# Designing an antibody Fv against pyridoxamine 5'-phosphate oxidase

The target is a bacterial protein annotated as pyridoxamine 5'-phosphate oxidase. The site spans a helix near its N-terminus and a pair of strands joined by a short loop, a surface rich in acidic side chains.

Target sequence: MAEDELAKFLGQGPTGAICVVDADGQLLALPVRVVDFDTATIDVAVDGLNGDATQRAEVRACVVADTFTAYRDIRGVILQGKVTWPPAPDEAATLTVSRTLTFSFANA

The binder is an antibody Fv with a heavy chain (HC) and a light chain (LC).

Starting design: VH: EVQLVESGGGLVQPGGSLRLSCAASGFTISDSFIHWVRQSPGKGLEWVARIFVGSGGTRYADSVKGRFTISADTSKNTAYLQMNSLRAEDTAIYYCSRSSIGLYGFSEYWGQGTLVTVSS VL: DIQMTQSPILLSASVGDRVTITCRASQDIDKYVAWYQQRTNGSPRLLIYSSDSLESGVPSRFSGSRSGTDFTLTISSLQPEDEADYYCQQYYNTPTTFGAGTKVEIK

Backbone model:
């Protein structure tokens, strides 16, 4: 996906999930929506954060975000990096992106 | 033709407030990043704030966090900078500028600027 | 914050000269540098983005280059209308930051 195409995709406010390893060593996935971005980072609104977000350490995370208008027309990205949790649960988390992968399922 | 026109600058005492406007024409701000960048007399350029108008996402320089609020009204195709608790060091020419969504970090269009003077 | 150290502060050159302005980033910022021109009493004008991409409508005598964290703006043959201040900008992350500027004067 070209750089301007990625920016247009992120600008649509796609939804998805953020994936981390929780304190019990299990994979945790929480719903997200992309709300802002720059060259190096994205900001996501994370559903299900509790009020203790200000005490969470920066962790390795993966954000998967997609949009689709029909079942066969899925477009998405996988963003890997480190997430900084928001100071309050109603604020956005910030992912510092180290790797980007894109995907699309298109059929004639 | 793309244009950005700033207004609302003026003389204000320390601790006062001003609201700057950035009226856009020739493009729809809803798919743009709008920045405020200030330039002090004899100093270079300092980025102040940015709004991603589509989502409402905002970012601020540390020097203005908690005092300045950037916003947009898409029905008027206008962005705003609400400046509260103004200080002498906020004295500058304030430019608004636009980044295209495809290359969202630099500005291809700039307004002519509006002067803000904070002095007692 | 990422510092952009711009040099020289003042550059005096003759029409036709090759002029070089440099910025050094305080960390790796990939290619994400833009260059702006600001004439007296004017607003900034974008010249170069992504280190070396020429903005539409900018004369071809302007070019940009990158070597690691060192970024260069070059004017291959200085013209009278190029008398202005020049700024680099990193847009790798927020807060985006500018160099202190280089004044280019025609002698």
């Amino acid at each position: 996906m070209a750089e301007d195409e990625l920016a247009k995709f992120l600008g649509q406010g796609p939804t998805g999930a953020i994936c981390v390893v929780d304190a019990d060593g299990q994979l945790l996935a929480l719903p997200v929506r992309v709300v802002d971005f720059d060259t190096a980072t994205i900001d996501v609104a994370v559903d299900g954060l509790n009020g203790d977000a200000t005490q969470r350490a920066e962790v390795r995370a993966c954000v998967v975000a997609d949009t689709f208008t029909a079942y066969r027309d899925i477009r998405g990205v996988i963003l890997q990096g480190k997430v900084t949790w928001p100071p309050a649960p109603d604020e956005a988390a910030t992912l510092t992106v180290s790797r980007t992968l894109t995907f699309s399922f298109a059929n004639a | 033709e793309v244009q950005l026109v700033e207004s609302g600058g003026g003389l204000v005492q320390p601790g006062g407030s001003l609201r700057l406007s950035c009226a856009a024409s020739g493009f729809t701000i809803s798919d743009s990043f709008i920045h405020w960048v200030r330039q002090s007399p004899g100093k270079g350029l300092e980025w102040v704030a940015r709004i991603f108008v589509g989502s409402g996402g905002t970012r601020y320089a540390d020097s203005v966090k908690g005092r300045f609020t950037i916003s947009a009204d898409t029905s008027k195709n206008t962005a705003y900078l609400q400046m509260n608790s103004l200080r002498a060091e906020d004295t500058a020419i304030y430019y608004c500028s636009r980044s295209s969504i495809g290359l969202y970090g630099f500005s291809e269009y700039w307004g002519q600027g509006t002067l803000v003077t904070v002095s007692s | 914050d990422i510092q952009m150290t711009q040099s020289p502060i003042l550059l005096s050159a003759s029409v036709g000269d090759r002029v070089t302005i440099t910025c050094r980033a305080s960390q790796d910022i990939d290619k994400y540098v833009a260059w702006y021109q600001q004439r007296t009493n004017g607003s900034p004008r974008l010249l170069i983005y992504s280190s070396d991409s020429l903005e539409s409508g900018v004369p071809s005598r302007f070019s940009g280059s990158r070597s690691g964290t060192d970024f260069t703006l070059t004017i291959s043959s200085l013209q009278p209308e190029d008398e202005a201040d020049y700024y680099c900008q990193q847009y790798y992350n927020t807060p985006t930051t500018f160099g202190a500027g280089t004044k280019v004067e025609i002698k």

Numbering is sequential along each chain, without antibody-specific conventions. Binder residues carry HC or LC, and unprefixed residues belong to the target. Each step makes one or more substitutions in the parent, meaning the best design so far. Nothing here is measured in a lab: every structure and outcome is a computed prediction.

## HC F106->R

Is HC F106->R expected to enhance or reduce affinity? Neither, so the parent stays.

This CDR-H3 position makes no lasting contact with the target as phenylalanine or as arginine. The only differences are a reshuffling of backbone hydrogen bonds from LC Y91 and LC Y92 to T39 and A40. A positive charge might seem to suit an acidic site, but this one finds no partner.

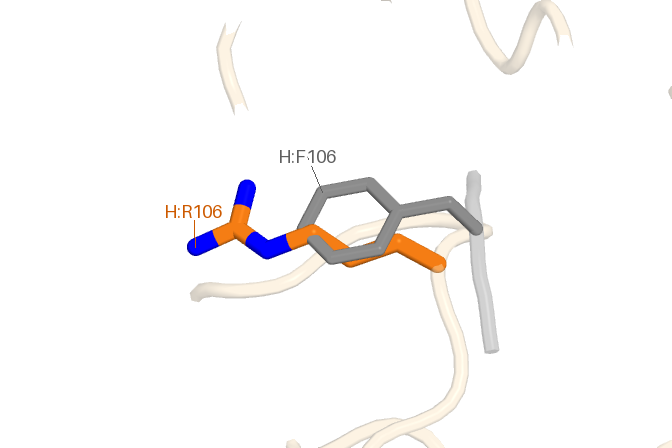
HC F106->R, with the old side chain in gray and the new one in orange; target residues, blue in these close-ups, are too distant to appear here. Dashes in these pictures mark polar contacts in a single prediction; a bond that most other predictions lack is treated as absent in the text.

## HC G57->E + HC Y104->W

Is the Fv predicted to be a worse binder than the parent after HC G57->E + HC Y104->W? Yes, far worse, and both substitutions are dropped.

In the parent, HC G57 in CDR-H2 just brushes V35 and D36, while HC Y104 in CDR-H3 lies against A7, F37, D38 and T39. The variant has no reliable pose, so its contacts are unknown. Glutamate could be repelled by D36, or tryptophan could be too bulky, and this step alone cannot separate the two.

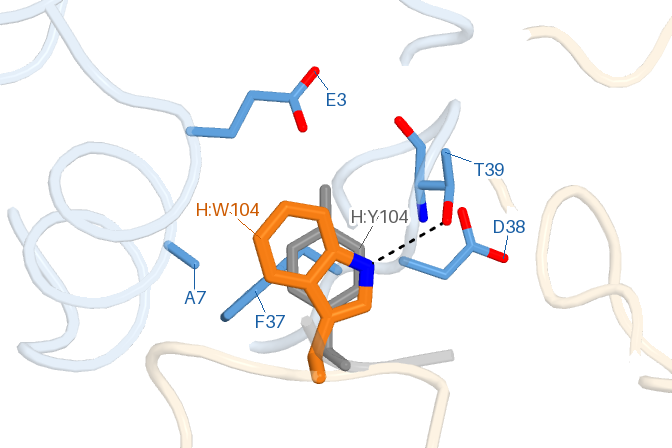
HC Y104->W beside target E3, A7, F37, D38 and T39.

## LC Y32->S

What does LC Y32->S do to the modelled strength of the complex? It weakens it, and the tyrosine stays.

LC Y32 in CDR-L1 hydrogen-bonds to E3 and rests against both E3 and T39, linking the target's helix to its loop. With serine, the complex cannot be placed with confidence. Serine keeps a hydroxyl, but probably lacks the reach and flat surface needed to span those residues.

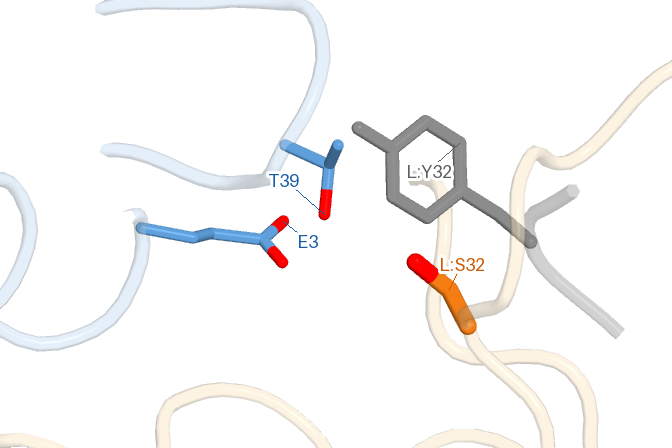
LC Y32->S beside target E3 and T39.

## HC R59->V + LC T94->R

Is HC R59->V + LC T94->R expected to raise or lower affinity? It is expected to lower it, so neither substitution is kept.

HC R59 in CDR-H2 forms salt bridges with D36, D38 and D43 and a hydrogen bond with T41. LC T94 in CDR-L3 hydrogen-bonds to D38 through its backbone and side chain. No dependable pose emerges for the variant. Valine cannot make salt bridges, and an arginine on the light chain apparently does not compensate, though each substitution's share is unknown.

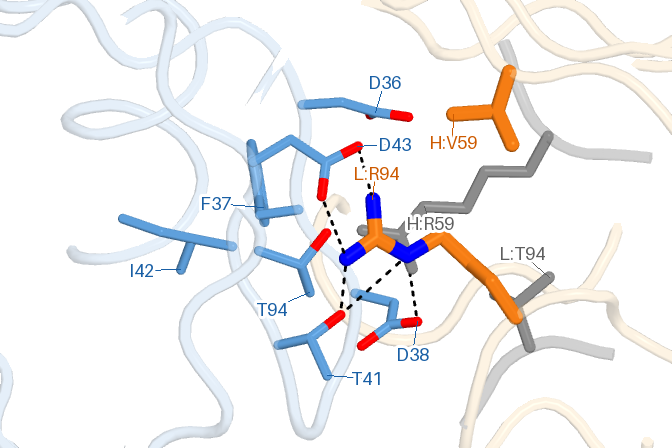
HC R59->V + LC T94->R near target D36, F37, D38, T41 and D43.

## HC Y104->Q

Does the Fv bind worse than the parent after HC Y104->Q? No, it is predicted to bind about the same, and the parent is retained.

The tyrosine covers A7, F37, D38 and T39, whereas glutamine only grazes D38 and T39. Elsewhere, HC R59 settles against D38 and HC L103 against T39, while HC F52 loses its packing with D36 and HC S55 with V35. The new contacts may offset the lost ones. Despite its broad footprint, the ring appears dispensable.

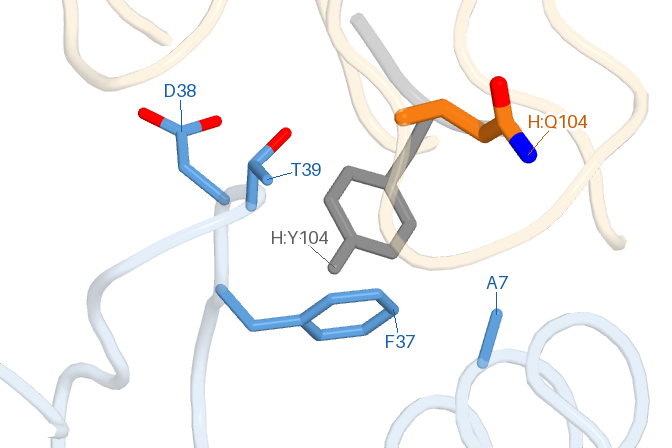
HC Y104->Q beside target A7, F37, D38 and T39.

## HC R59->F

How does HC R59->F change the computed strength of the complex? It weakens it greatly, and the arginine stays.

Phenylalanine has neither the charge to pair with D36, D38 and D43 nor a donor for T41, and the variant yields no trustworthy pose. With this position changed alone, the likely lesson is that a nonpolar ring cannot stand in for a positive charge among clustered carboxylates.

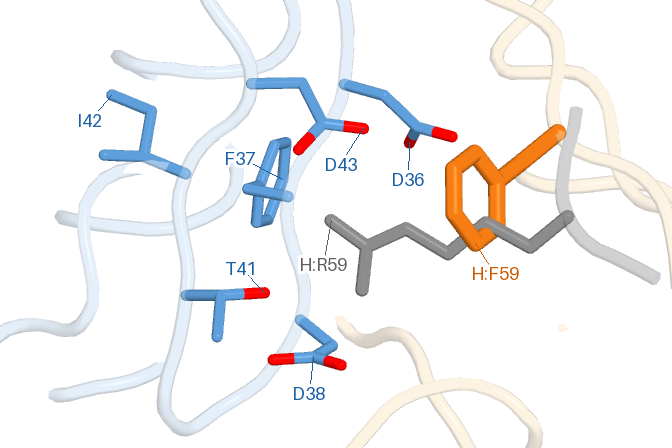
HC R59->F near target D36, F37, D38, T41 and D43.

## HC F52->L + LC N93->S

Is HC F52->L + LC N93->S expected to enhance or reduce affinity? It is expected to enhance it, and this variant becomes the parent.

In CDR-H2, HC F52 lies against G11, D36 and F37, while the smaller leucine packs against F37 alone. In CDR-L3, LC N93 lightly touches D38 and A40, and serine only D38. HC R59 gains packing with D36 and F37, while backbone hydrogen bonds from LC Y91 to T39 and LC Y92 to A40 disappear. Smaller side chains may let the arginine sit more snugly, but neither substitution can be credited alone.

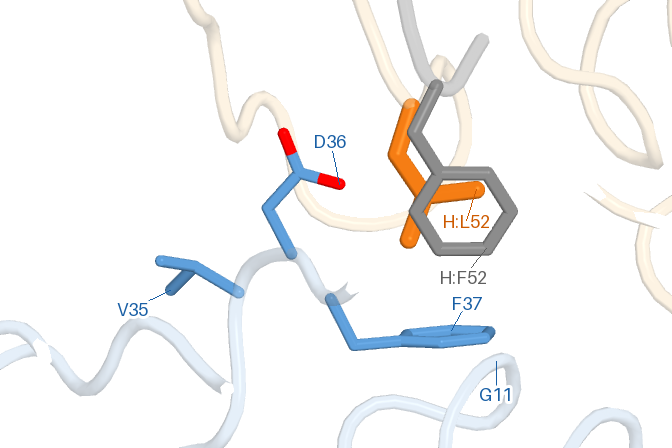
HC F52->L beside target G11, V35, D36 and F37.

## HC G102->L

Is the Fv a poorer binder than the parent after HC G102->L? Yes, it is predicted to be much poorer, so the glycine is kept.

HC G102 in CDR-H3 skims D4, A7 and K8 on the helix. The leucine variant has no convincing pose. There may be no room for a side chain, or the loop may need a backbone shape that glycine adopts most easily. Light contact need not mean empty space to fill.

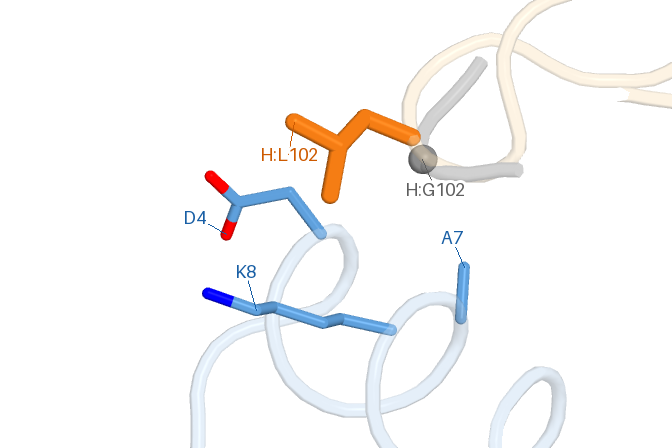
HC G102->L beside target D4, A7 and K8.

## HC R59->Y

What does HC R59->Y do to the predicted strength of the complex? It weakens it, and the parent stands.

Tyrosine makes only glancing contact with D36 and D43, giving up arginine's salt bridges, its hydrogen bond to T41 and its packing with D36 and F37. HC R50 also loses a hydrogen bond to the F37 backbone and LC Y32 its packing with E3, although HC I101 gains contact with A7. Every replacement tried at HC R59 is uncharged and accompanies a predicted loss, which points to the charge as important.

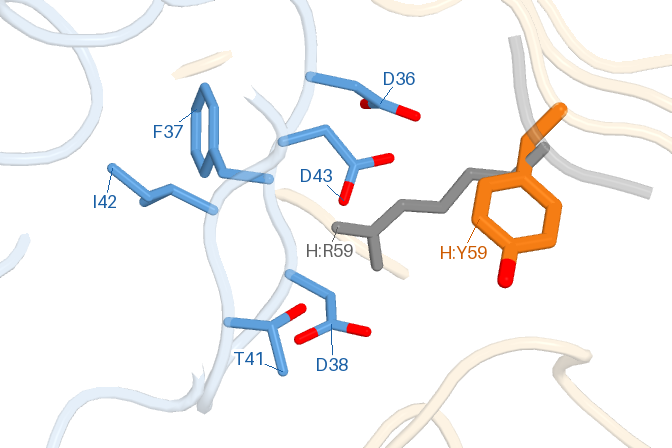
HC R59->Y near target D36, F37, D38, T41 and D43.

## HC R50->Y

Should HC R50->Y be expected to increase or decrease affinity? A large decrease is expected, and the substitution is discarded.

HC R50 in CDR-H2 forms a salt bridge with D36 and a hydrogen bond with the F37 backbone. With tyrosine, the binding pose is uncertain. A rigid, neutral ring probably cannot serve both partners as the flexible, charged arginine does.

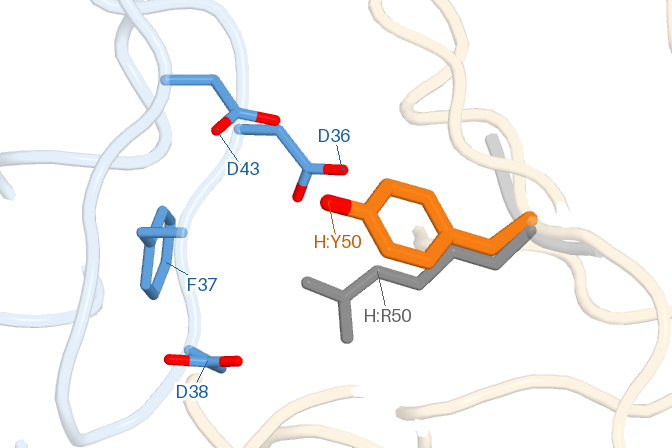
HC R50->Y, laid onto the parent's pose, near target D36, F37, D38 and D43.

## HC G57->N

Does HC G57->N leave the Fv a worse binder than the parent? Yes, it is predicted to bind worse, and the glycine remains.

Where glycine hardly meets V35 and D36, asparagine packs against both and hydrogen-bonds to the V35 backbone. The backbone bonds from LC Y91 to T39 and LC Y92 to A40 also return. However, HC S55 loses its packing with V35, and HC R59 with D36 and F37. A side chain here may displace more useful neighbors, which could also apply to the earlier glutamate.

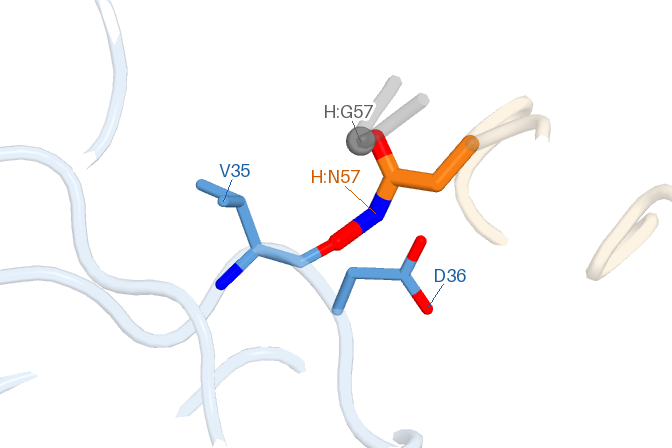
HC G57->N beside target V35 and D36.

## HC S55->T

What effect does HC S55->T have on the modelled strength of the complex? It strengthens it, and the variant is the new parent.

Serine and threonine make the same contacts from CDR-H2: a backbone hydrogen bond to R33, a hydrogen bond to the V35 backbone, and packing against V35. The contacts therefore do not explain the gain. Threonine's extra methyl group may improve the fit or steady the loop while preserving the hydroxyl.

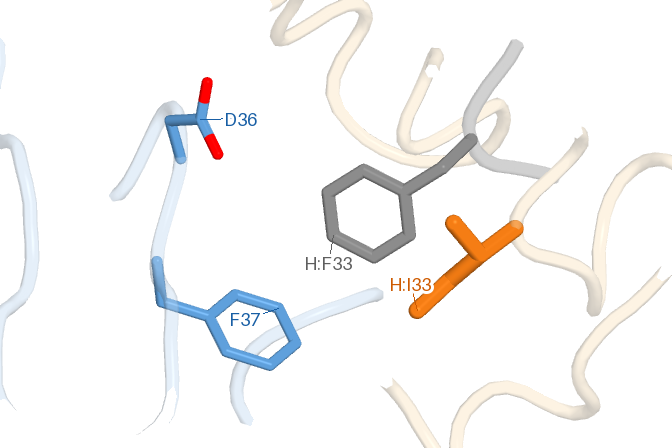
HC F33->I beside target D36 and F37.

## HC Y104->W

Is HC Y104->W on its own expected to enhance or reduce affinity? Neither, so the tyrosine stays.

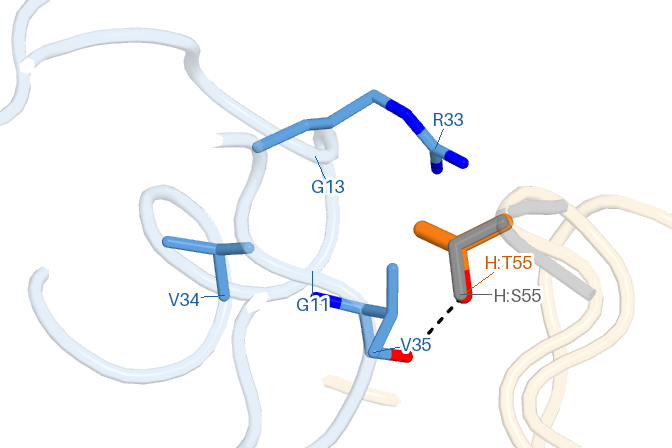

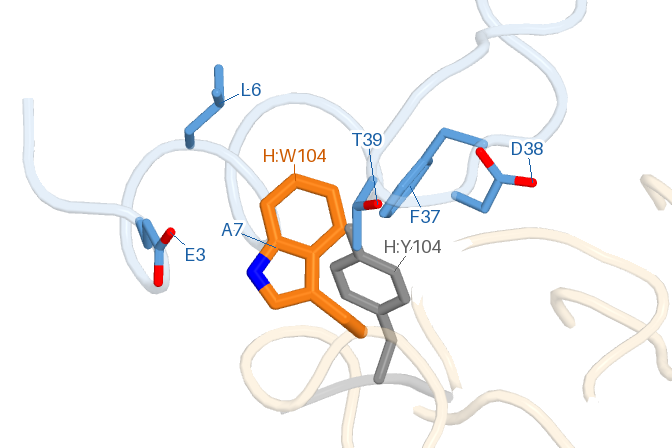



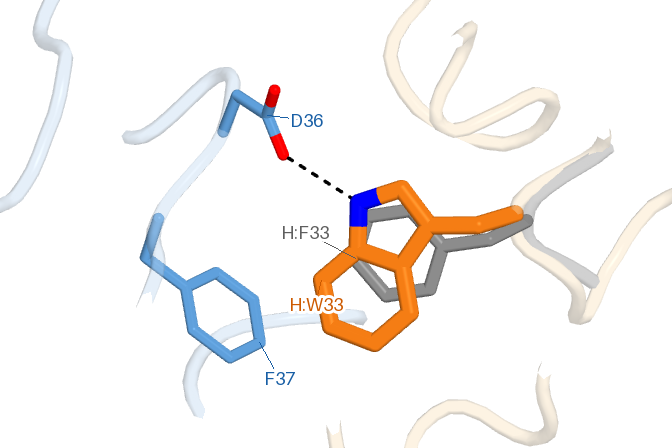

VH: EVQLVESGGGLVQPGGSLRLSCAASGFTISDSWIHWVRQSPGKGLEWVARILVGTGGTRYADSVKGRFTISADTSKNTAYLQMNSLRAEDTAIYYCSRSSIGLYGFSEYWGQGTLVTVSS VL: DIQMTQSPILLSASVGDRVTITCRASQDIDKYVAWYQQRTNGSPRLLIYSSDSLESGVPSRFSGSRSGTDFTLTISSLQPEDEADYYCQQYYSTPTTFGAGTKVEIK



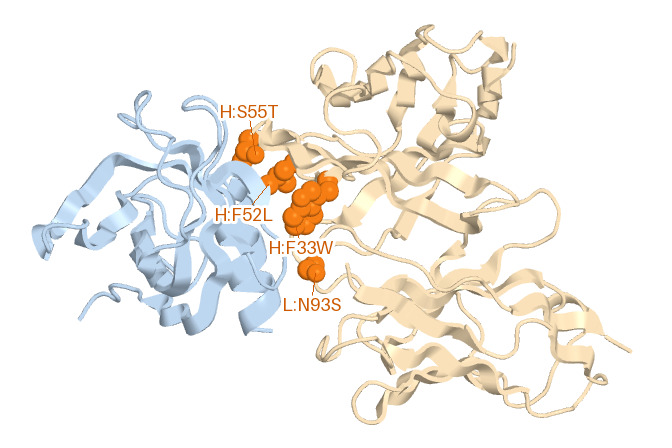